# Mutating a nanobody against an archaeal ACT domain protein

The target was an ACT domain-containing protein from Candidatus Bathyarchaeota archaeon.

Target sequence: MFILLSSSNGKITIPIRELNIDDGCFLVYKHGKKLMLKRIGDLNDVVVYVRVQVNNVPGIKANVMLKLAEYSELKTAKFEEKGEEIIIHLVVKVIDNNFFRKISDDLRETLHVKKCDISILNHSLD

Starting nanobody, numbered sequentially: QVQLQESGGGLVQAGGSLRLSCAASGNTDSISYTGWYRQAPGKERELVASIIIGGTTQYADSVKGRFTISRDNAKNTVYLQMNSLKPEDTAVYYCAALTLKNSYFTLSDPASWNYWGQGTQVTVSS

A model of the two together, with the target as the first chain:
């Protein structure tokens, strides 16, 4: 079974219920010429994008991910290595109410972390 | 190269316990995540538990509170303690390892993991 859809104003609406796919949070990304969707959580999950700029030193990726792991579950990681620096992109599910209060300070206090930015990707009650 | 060898599978009654072991050998210094996947008959392989070097753990919702992943660094061995087993836990259990040399990965995607064991059968009778 398949569904034929058209885009409108640069958007596509996917009737996932007709495909027997439960409501939830989806990671959407391009792979070559394909548009890929992956369900990564339930509607009530708080899913967050974290971008961390770091010096490229041994163990820094693992150290950053350990800090986040205290308050969140990792879903996806991407590393952009640019010589002496790495841009770490993380998609995480928040599991601890202290995440938003503490994680920025915890990351900024980590040796070799230069900058961090945090964005909420999805709000199930928007 | 890294080699992973699972052991500890078998037949157990519902409510019982098993401990799976995953011994790693070869160039294990590059491993940052070790995880357990399972594949039940007719189903997709799913991530059950993972552990990052440094000790932080994640679990699938279906096993939280019943399964515990742990690591013995001296033996390069990761364990999965499975308590309160249910018939729906019946599956082949696979050990997997992932390096942070990958520029992109999703923990719940089997294709993201660099090394795999051959699997060990767990059968839970009612």
């Amino acid at each position: 079974m398949f569904i034929l859809l058209s885009s409108s104003n640069g958007k596509i609406t996917i009737p996932i219920r007709e495909l027997n796919i439960d409501d939830g949070c989806f990671l959407v990304y391009k792979h070559g010429k394909k548009l890929m969707l992956k369900r990564i959580g339930d509607l009530n999950d708080v899913v967050v994008y974290v971008r961390v700029q770091v010096n490229n030193v041994p163990g820094i990726k693992a150290n950053v991910m350990l800090k986040l792991a205290e308050y969140s579950e990792l879903k996806t990681a991407k590393f952009e290595e640019k010589g002496e620096e790495i841009i770490i992109h993380l998609v995480v599910k928040v599991i601890d109410n202290n995440f938003f209060r503490k994680i920025s300070d915890d990351l900024r206090e980590t040796l070799h972390v230069k900058k961090c930015d945090i964005s909420i990707l999805n709000h199930s009650l928007d | 190269q890294v080699q992973l060898q699972e052991s500890g599978g078998g037949l157990v009654q519902a409510g019982g316990s098993l401990r799976l072991s995953c011994a790693a050998s070869g160039n294990t210094d590059s491993i940052s995540y070790t995880g357990w996947y399972r594949q039940a008959p007719g189903k997709e392989r799913e991530l059950v538990a993972s552990i990052i070097i440094g000790g932080t753990t994640q679990y699938a919702d279906s096993v939280k509170g019943r399964f515990t992943i742990s690591r013995d660094n001296a033996k390069n061995t990761v364990y999965l303690q499975m308590n309160s087993l249910k018939p729906e836990d019946t599956a082949v259990y696979y050990c997997a390892a992932l390096t942070l040399k990958n520029s992109y990965f999703t923990l719940s995607d089997p294709a993201s993991w660099n090394y795999w064991g051959q699997g060990t059968q767990v059968t839970v009778s009612s």

All structures and binding effects here were computed rather than measured, so they may be mistaken.

## 1. Y33K, L100N and D109T

The binder's Tyr33, in CDR1, rested on target Met65 and Leu74. In CDR3, Leu100 lay against target Lys61, Ala62, Met65 and Phe79, while Asp109 grazed target Lys38. Introducing Y33K, L100N and D109T brought a steep decline in predicted binding. The mutant could not be placed reliably, perhaps because two polar replacements now faced a greasy surface.

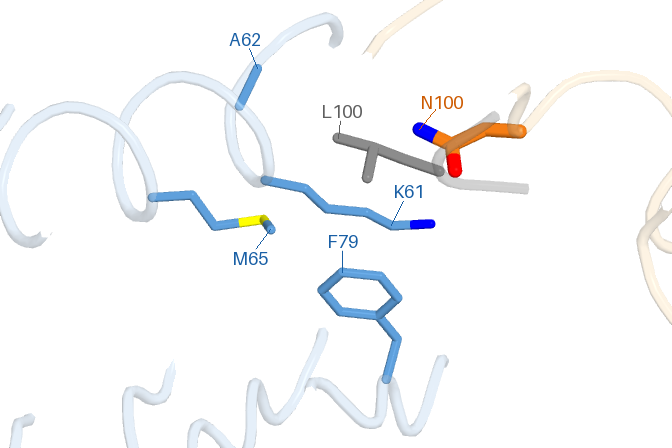
L100N overlaid on the starting pose near target Lys61, Ala62, Met65 and Phe79, with the old side chain gray, the new one orange and the target blue. Here and below, any dashes link polar atoms that lie close in one sampled model; a bond that most other predictions lack is treated as absent in the text.

## 2. I52F

Ile52, in the binder's CDR2, touched Met65 and Leu66 on a target helix. Bearing I52F, the binder was predicted to bind more strongly, and this became the working design. The ring kept both contacts and reached target Ala62, although binder Phe105 lost touch with Met65. A broader hydrophobic side chain probably covered the helix better.

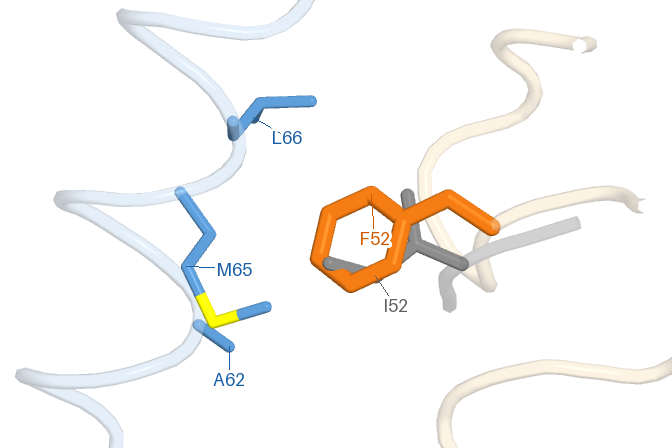
I52F beside target Ala62, Met65 and Leu66.

## 3. N102L

The binder's Asn102, in CDR3, only brushed target Phe79. The computed effect of N102L on binding was unfavorable. Leucine made the same marginal contact, so the contacts did not explain the drop.

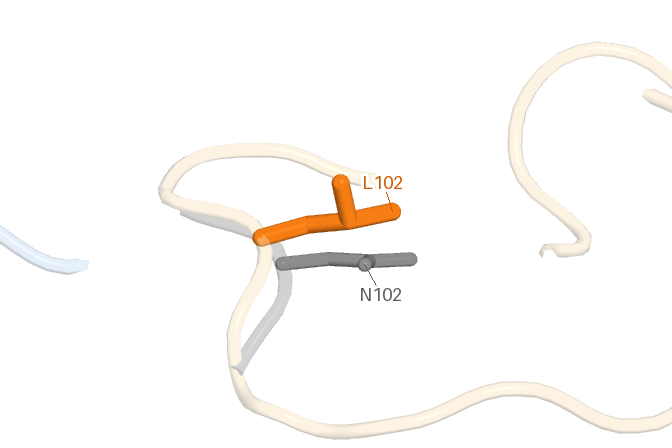
N102L, with no target residue close enough to draw.

## 4. F52L, Y59L and D109R

In the working design, Phe52 covered target Ala62, Met65 and Leu66, Tyr59 had no lasting partner, and Asp109 leaned on target Lys38. The F52L, Y59L and D109R mutant was a weaker predicted binder. Leu52 kept only Leu66, Leu59 remained uninvolved, and both Arg109 and binder Thr106 lost contact with Lys38. Reduced helix coverage and a positive charge near that lysine may both have hurt.

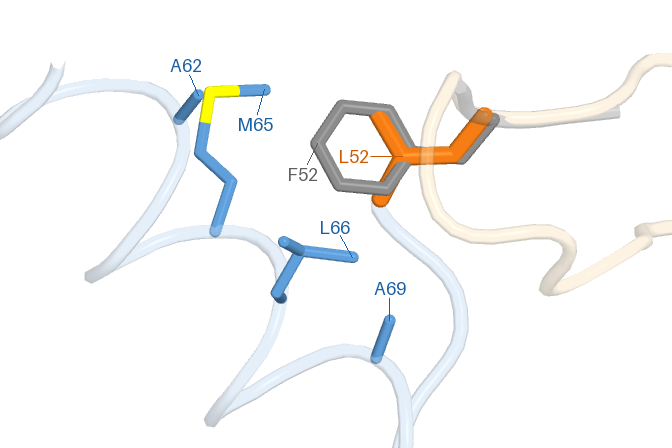
F52L beside target Ala62, Met65, Leu66 and Ala69.

## 5. Y33V, L107M and D109W

The binder's Tyr33 touched target Met65 and Leu74, and Asp109 touched target Lys38. Binder Leu107 also met Leu74, while its backbone paired with that of target Lys75. Y33V, L107M and D109W rendered the binder far less potent in the prediction. No dependable complex emerged, leaving it unclear whether the lost ring at 33, the flexible methionine or the bulky tryptophan mattered most.

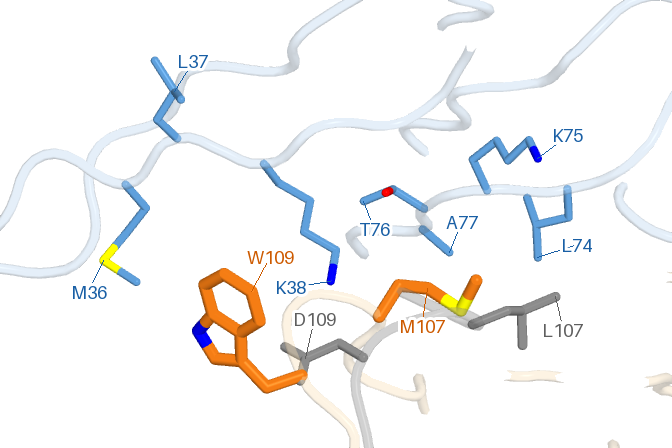
L107M and D109W overlaid on the working design's pose, with target Met36 to Lys38 and Leu74 to Ala77.

## 6. S32L, F105W and T106I

The binder's Ser32, in CDR1, had no steady contact. In CDR3, Phe105 sat against target Leu74, Ala77 and Phe79, pairing backbones with Ala77, while Thr106 touched target Lys38 and hydrogen-bonded to Thr76. Against the working design, the S32L, F105W and T106I mutant won on predicted affinity and took its place.

Leu32 reached target Met65. Trp105 kept the old contacts and spread onto target Met65, Lys75 and Thr76, while Ile106 nestled against target Leu27, Tyr29 and Thr76. Binder Gln58 and Ser108 gained hydrogen bonds to target Lys75 and Lys38, respectively. Binder Tyr33 lost its packing, and Phe52 traded target Ala62 for Ala69. More buried hydrophobic surface was the likely benefit, though no single mutation could be credited.

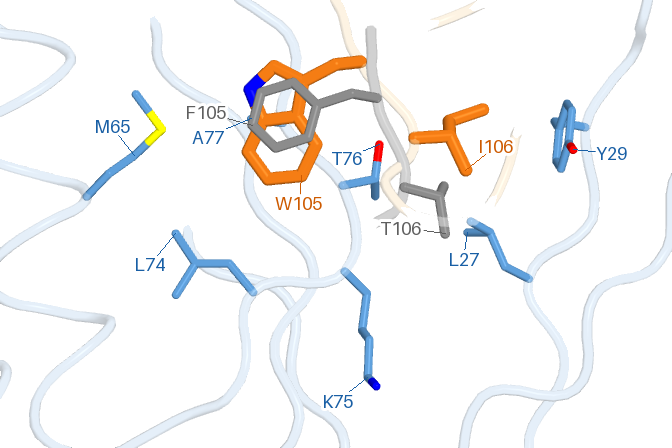
F105W and T106I among target Leu27, Tyr29, Met65 and Leu74 to Ala77.

## 7. S103T, Y104Q and D109N

The binder's Ser103 paired backbones with target Phe79, Tyr104 lay along target Lys78, and Asp109 now hydrogen-bonded to target Tyr29. Introducing S103T, Y104Q and D109N produced a large decline in modelled binding. With no trustworthy structure to inspect, the cause stayed open, but these modest-looking mutations removed both an aromatic ring and a charged hydrogen-bond acceptor.

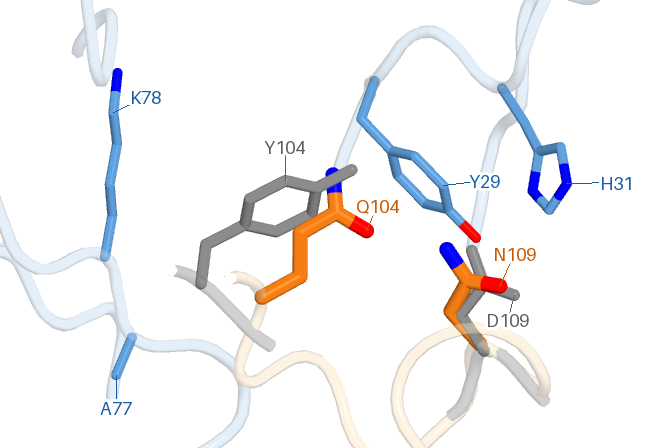
D109N and Y104Q overlaid on the working design's pose, with target Tyr29, His31, Ala77 and Lys78.

## 8. F52D, N102I and D109I

The binder's Phe52 covered target Met65, Leu66 and Ala69, Asn102 skimmed target Phe79, and Asp109 bonded to target Tyr29. Bearing F52D, N102I and D109I, the binder was expected to bind much less strongly. Its position on the target became uncertain. Plausibly the chemistry was backwards at two sites, with a charge against a nonpolar patch and a hydrocarbon where a hydrogen bond had been.

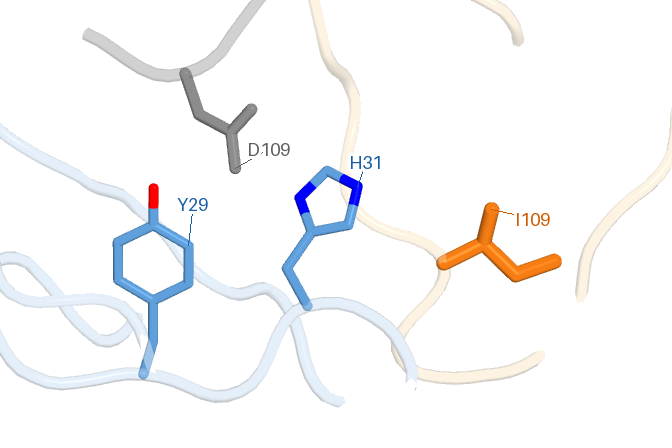
D109I overlaid on the working design's pose near target Tyr29 and His31.

## 9. I106E

The binder's Ile106 nestled against target Leu27, Tyr29 and Thr76. The predicted effect of I106E was strongly unfavorable. Glutamate formed a salt bridge with target Lys38 and still touched Thr76, but gave up Leu27 and Tyr29. Binder Tyr104, Trp105 and Ser108 also lost contacts. The salt bridge apparently could not repay the lost packing and the cost of pulling a charge out of water.

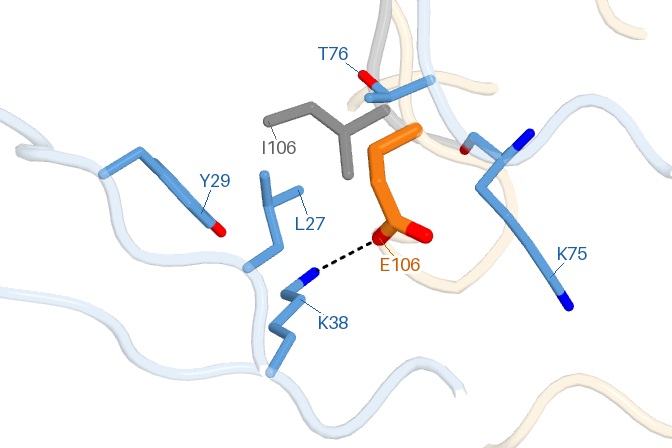
I106E among target Leu27, Tyr29, Lys38, Lys75 and Thr76.

## 10. Y33F, T56N and S103N

The binder's Tyr33 now only grazed target Leu74, Thr56 in CDR2 grazed target Ala69, and Ser103 paired backbones with target Phe79. The Y33F, T56N and S103N mutant was a stronger predicted binder and became the working design.

Phe33 settled onto Leu74, Asn56 touched Ala69 and hydrogen-bonded to its backbone, and Asn103 preserved the pairing. Binder Ile53 also reached target Leu66. Shedding a hydroxyl beside leucine and adding a hydrogen bond could each have helped, but neither was tested alone.

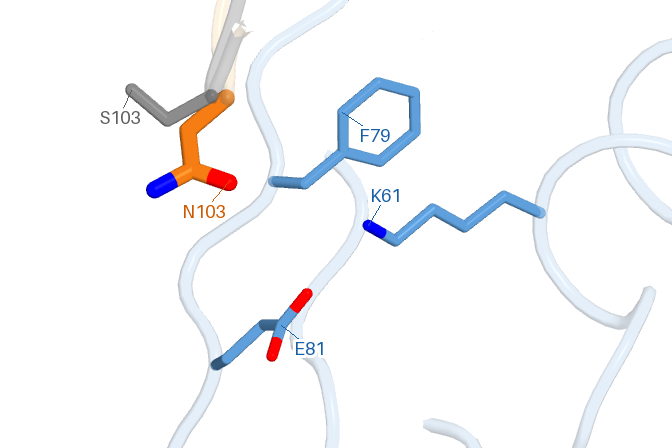
S103N near target Lys61, Phe79 and Glu81.

## 11. L100Y, N102D and N103G

The binder's Leu100 touched target Lys61, Met65 and Phe79. Binder Asn102 skimmed that phenylalanine, and Asn103 paired with its backbone. L100Y, N102D and N103G rendered the binder less potent at its predicted binding. Gly103 kept the pairing, but Tyr100 missed Phe79, Asp102 had no steady partner, and binder Ile53 left target Leu66. Tyrosine may have fitted less snugly, and glycine may have loosened the loop.

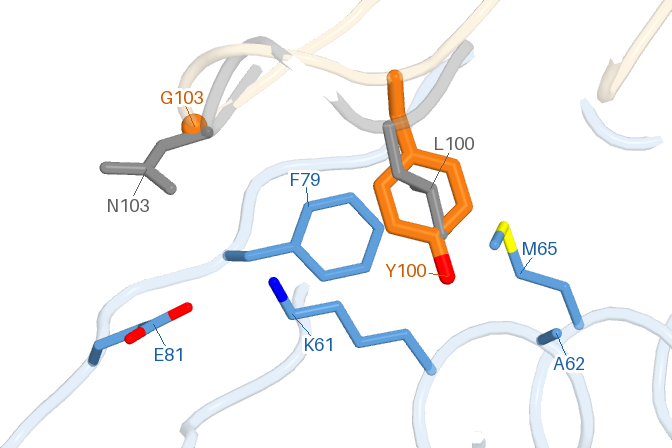
L100Y and N103G with target Lys61, Ala62, Met65, Phe79 and Glu81.

## 12. L32R, N103L and D109Q

The binder's Leu32 rested on target Met65, while Asn103 and Asp109 hydrogen-bonded to target Phe79 and Tyr29, respectively. Against the working design, the L32R, N103L and D109Q mutant lost heavily on computed affinity. It found no convincing binding arrangement. Arginine beside methionine was one suspect, and the missing aspartate another.

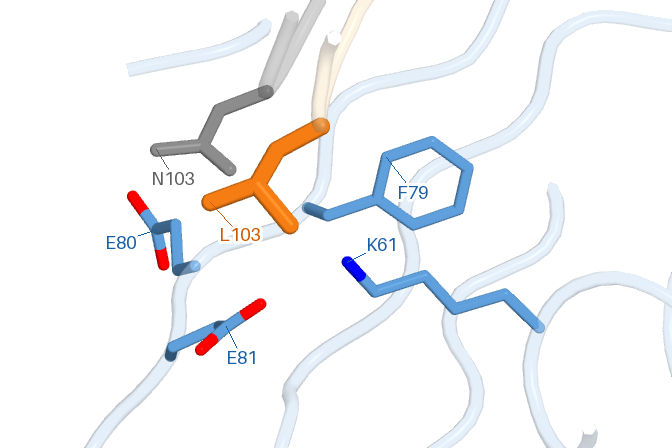
N103L overlaid on the working design's pose near target Lys61, Phe79, Glu80 and Glu81.

## 13. F52R, N56K and Q58M

In the binder's CDR2, Phe52 covered target Met65, Leu66, Ala69 and Leu74, and Asn56 bonded to the backbone of Ala69. Binder Gln58 touched target Glu73 and hydrogen-bonded to Lys75 and the backbone of Leu74. Introducing F52R, N56K and Q58M caused a sharp fall in predicted binding. The modelled complex was unreliable, but a charge on the hydrophobic patch and the removal of two hydrogen-bonding amides were likely liabilities.

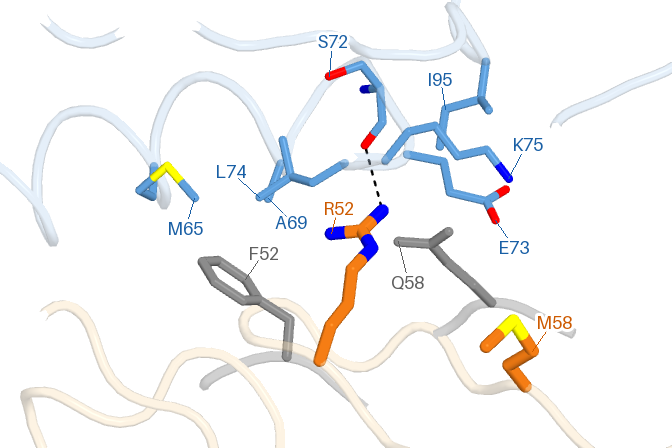
F52R and Q58M with target Met65, Ala69, Ser72 to Lys75 and Ile95.

## 14. T57N, N103I and D109Y

The binder's Thr57, in CDR2, lightly touched target Glu73, Asn103 paired with target Phe79, and Asp109 bonded to target Tyr29. Bearing T57N, N103I and D109Y, the binder was predicted to bind far more weakly. No well-defined complex was available to explain why, although both CDR3 mutations put bulkier, greasier residues in place of small polar ones.

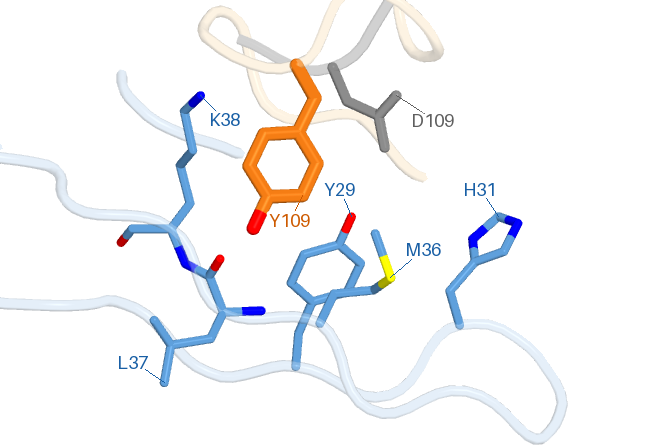
D109Y near target Tyr29, His31, Met36, Leu37 and Lys38.

## 15. F33Y, Q58N and N103K

The binder's Phe33 rested on target Leu74, Gln58 engaged target Glu73, Leu74 and Lys75, and Asn103 paired with target Phe79. The computed effect of F33Y, Q58N and N103K was very unfavorable.

Lys103 kept the backbone pairing, but Tyr33 only brushed Leu74 and Asn58 lost glutamine's hydrogen bonds. Binder Ile53 and Asp109 also stopped packing against the target. Asparagine, one carbon shorter than glutamine, probably could not span the gap.

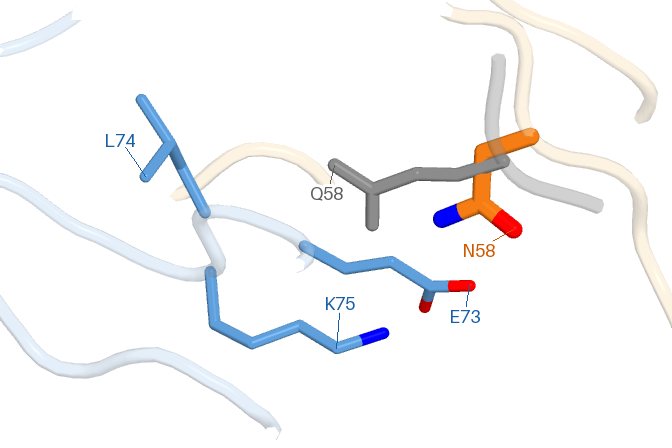
Q58N beside target Glu73, Leu74 and Lys75.

## What the target favored

The best design was mutant 10, carrying S32L, Y33F, I52F, T56N, S103N, F105W and T106I. It had a confidently modelled interface and was predicted to bind far better than the starting nanobody.

Final sequence: QVQLQESGGGLVQAGGSLRLSCAASGNTDSILFTGWYRQAPGKERELVASIFIGGNTQYADSVKGRFTISRDNAKNTVYLQMNSLKPEDTAVYYCAALTLKNNYWILSDPASWNYWGQGTQVTVSS

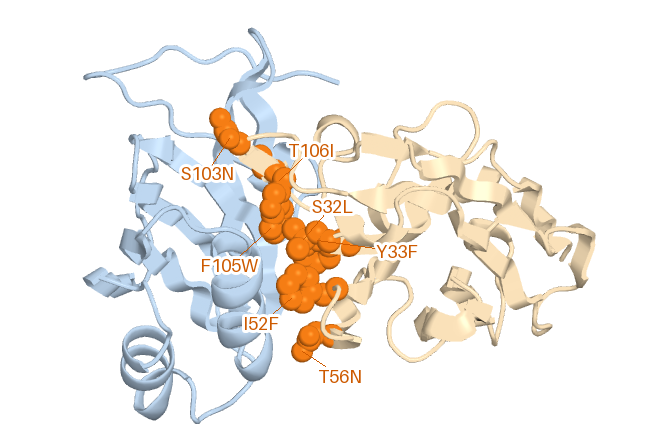
The final complex, with the target pale blue, the binder pale orange and the mutated side chains as orange spheres.

The predictions favored hydrophobic cover over target Met65, Leu66, Ala69, Leu74 and Phe79. The binder supplied it with aromatic rings at 33, 52 and 105 and aliphatic side chains at 32, 53 and 100, while Ile106 covered target Leu27 and Tyr29. Single mutations supported phenylalanine over isoleucine at 52 and isoleucine over glutamate at 106. Most other preferences were inferred from combinations.

Around that core, the predictions favored polar groups with suitable reach: binder Asn56 for the backbone of target Ala69, Gln58 for target Leu74 and Lys75, and Asp109 for target Tyr29. The binder's backbone at 103, 105 and 107 paired with the target strand at Phe79, Ala77 and Lys75, an arrangement worth preserving.

They disfavored charges at binder positions 32, 33, 52 and 106, shortening Gln58, and leucine in place of Asn102. Every mutant that replaced Asp109 also fared worse, though always alongside other mutations, so keeping it is a cautious choice rather than a demonstrated need.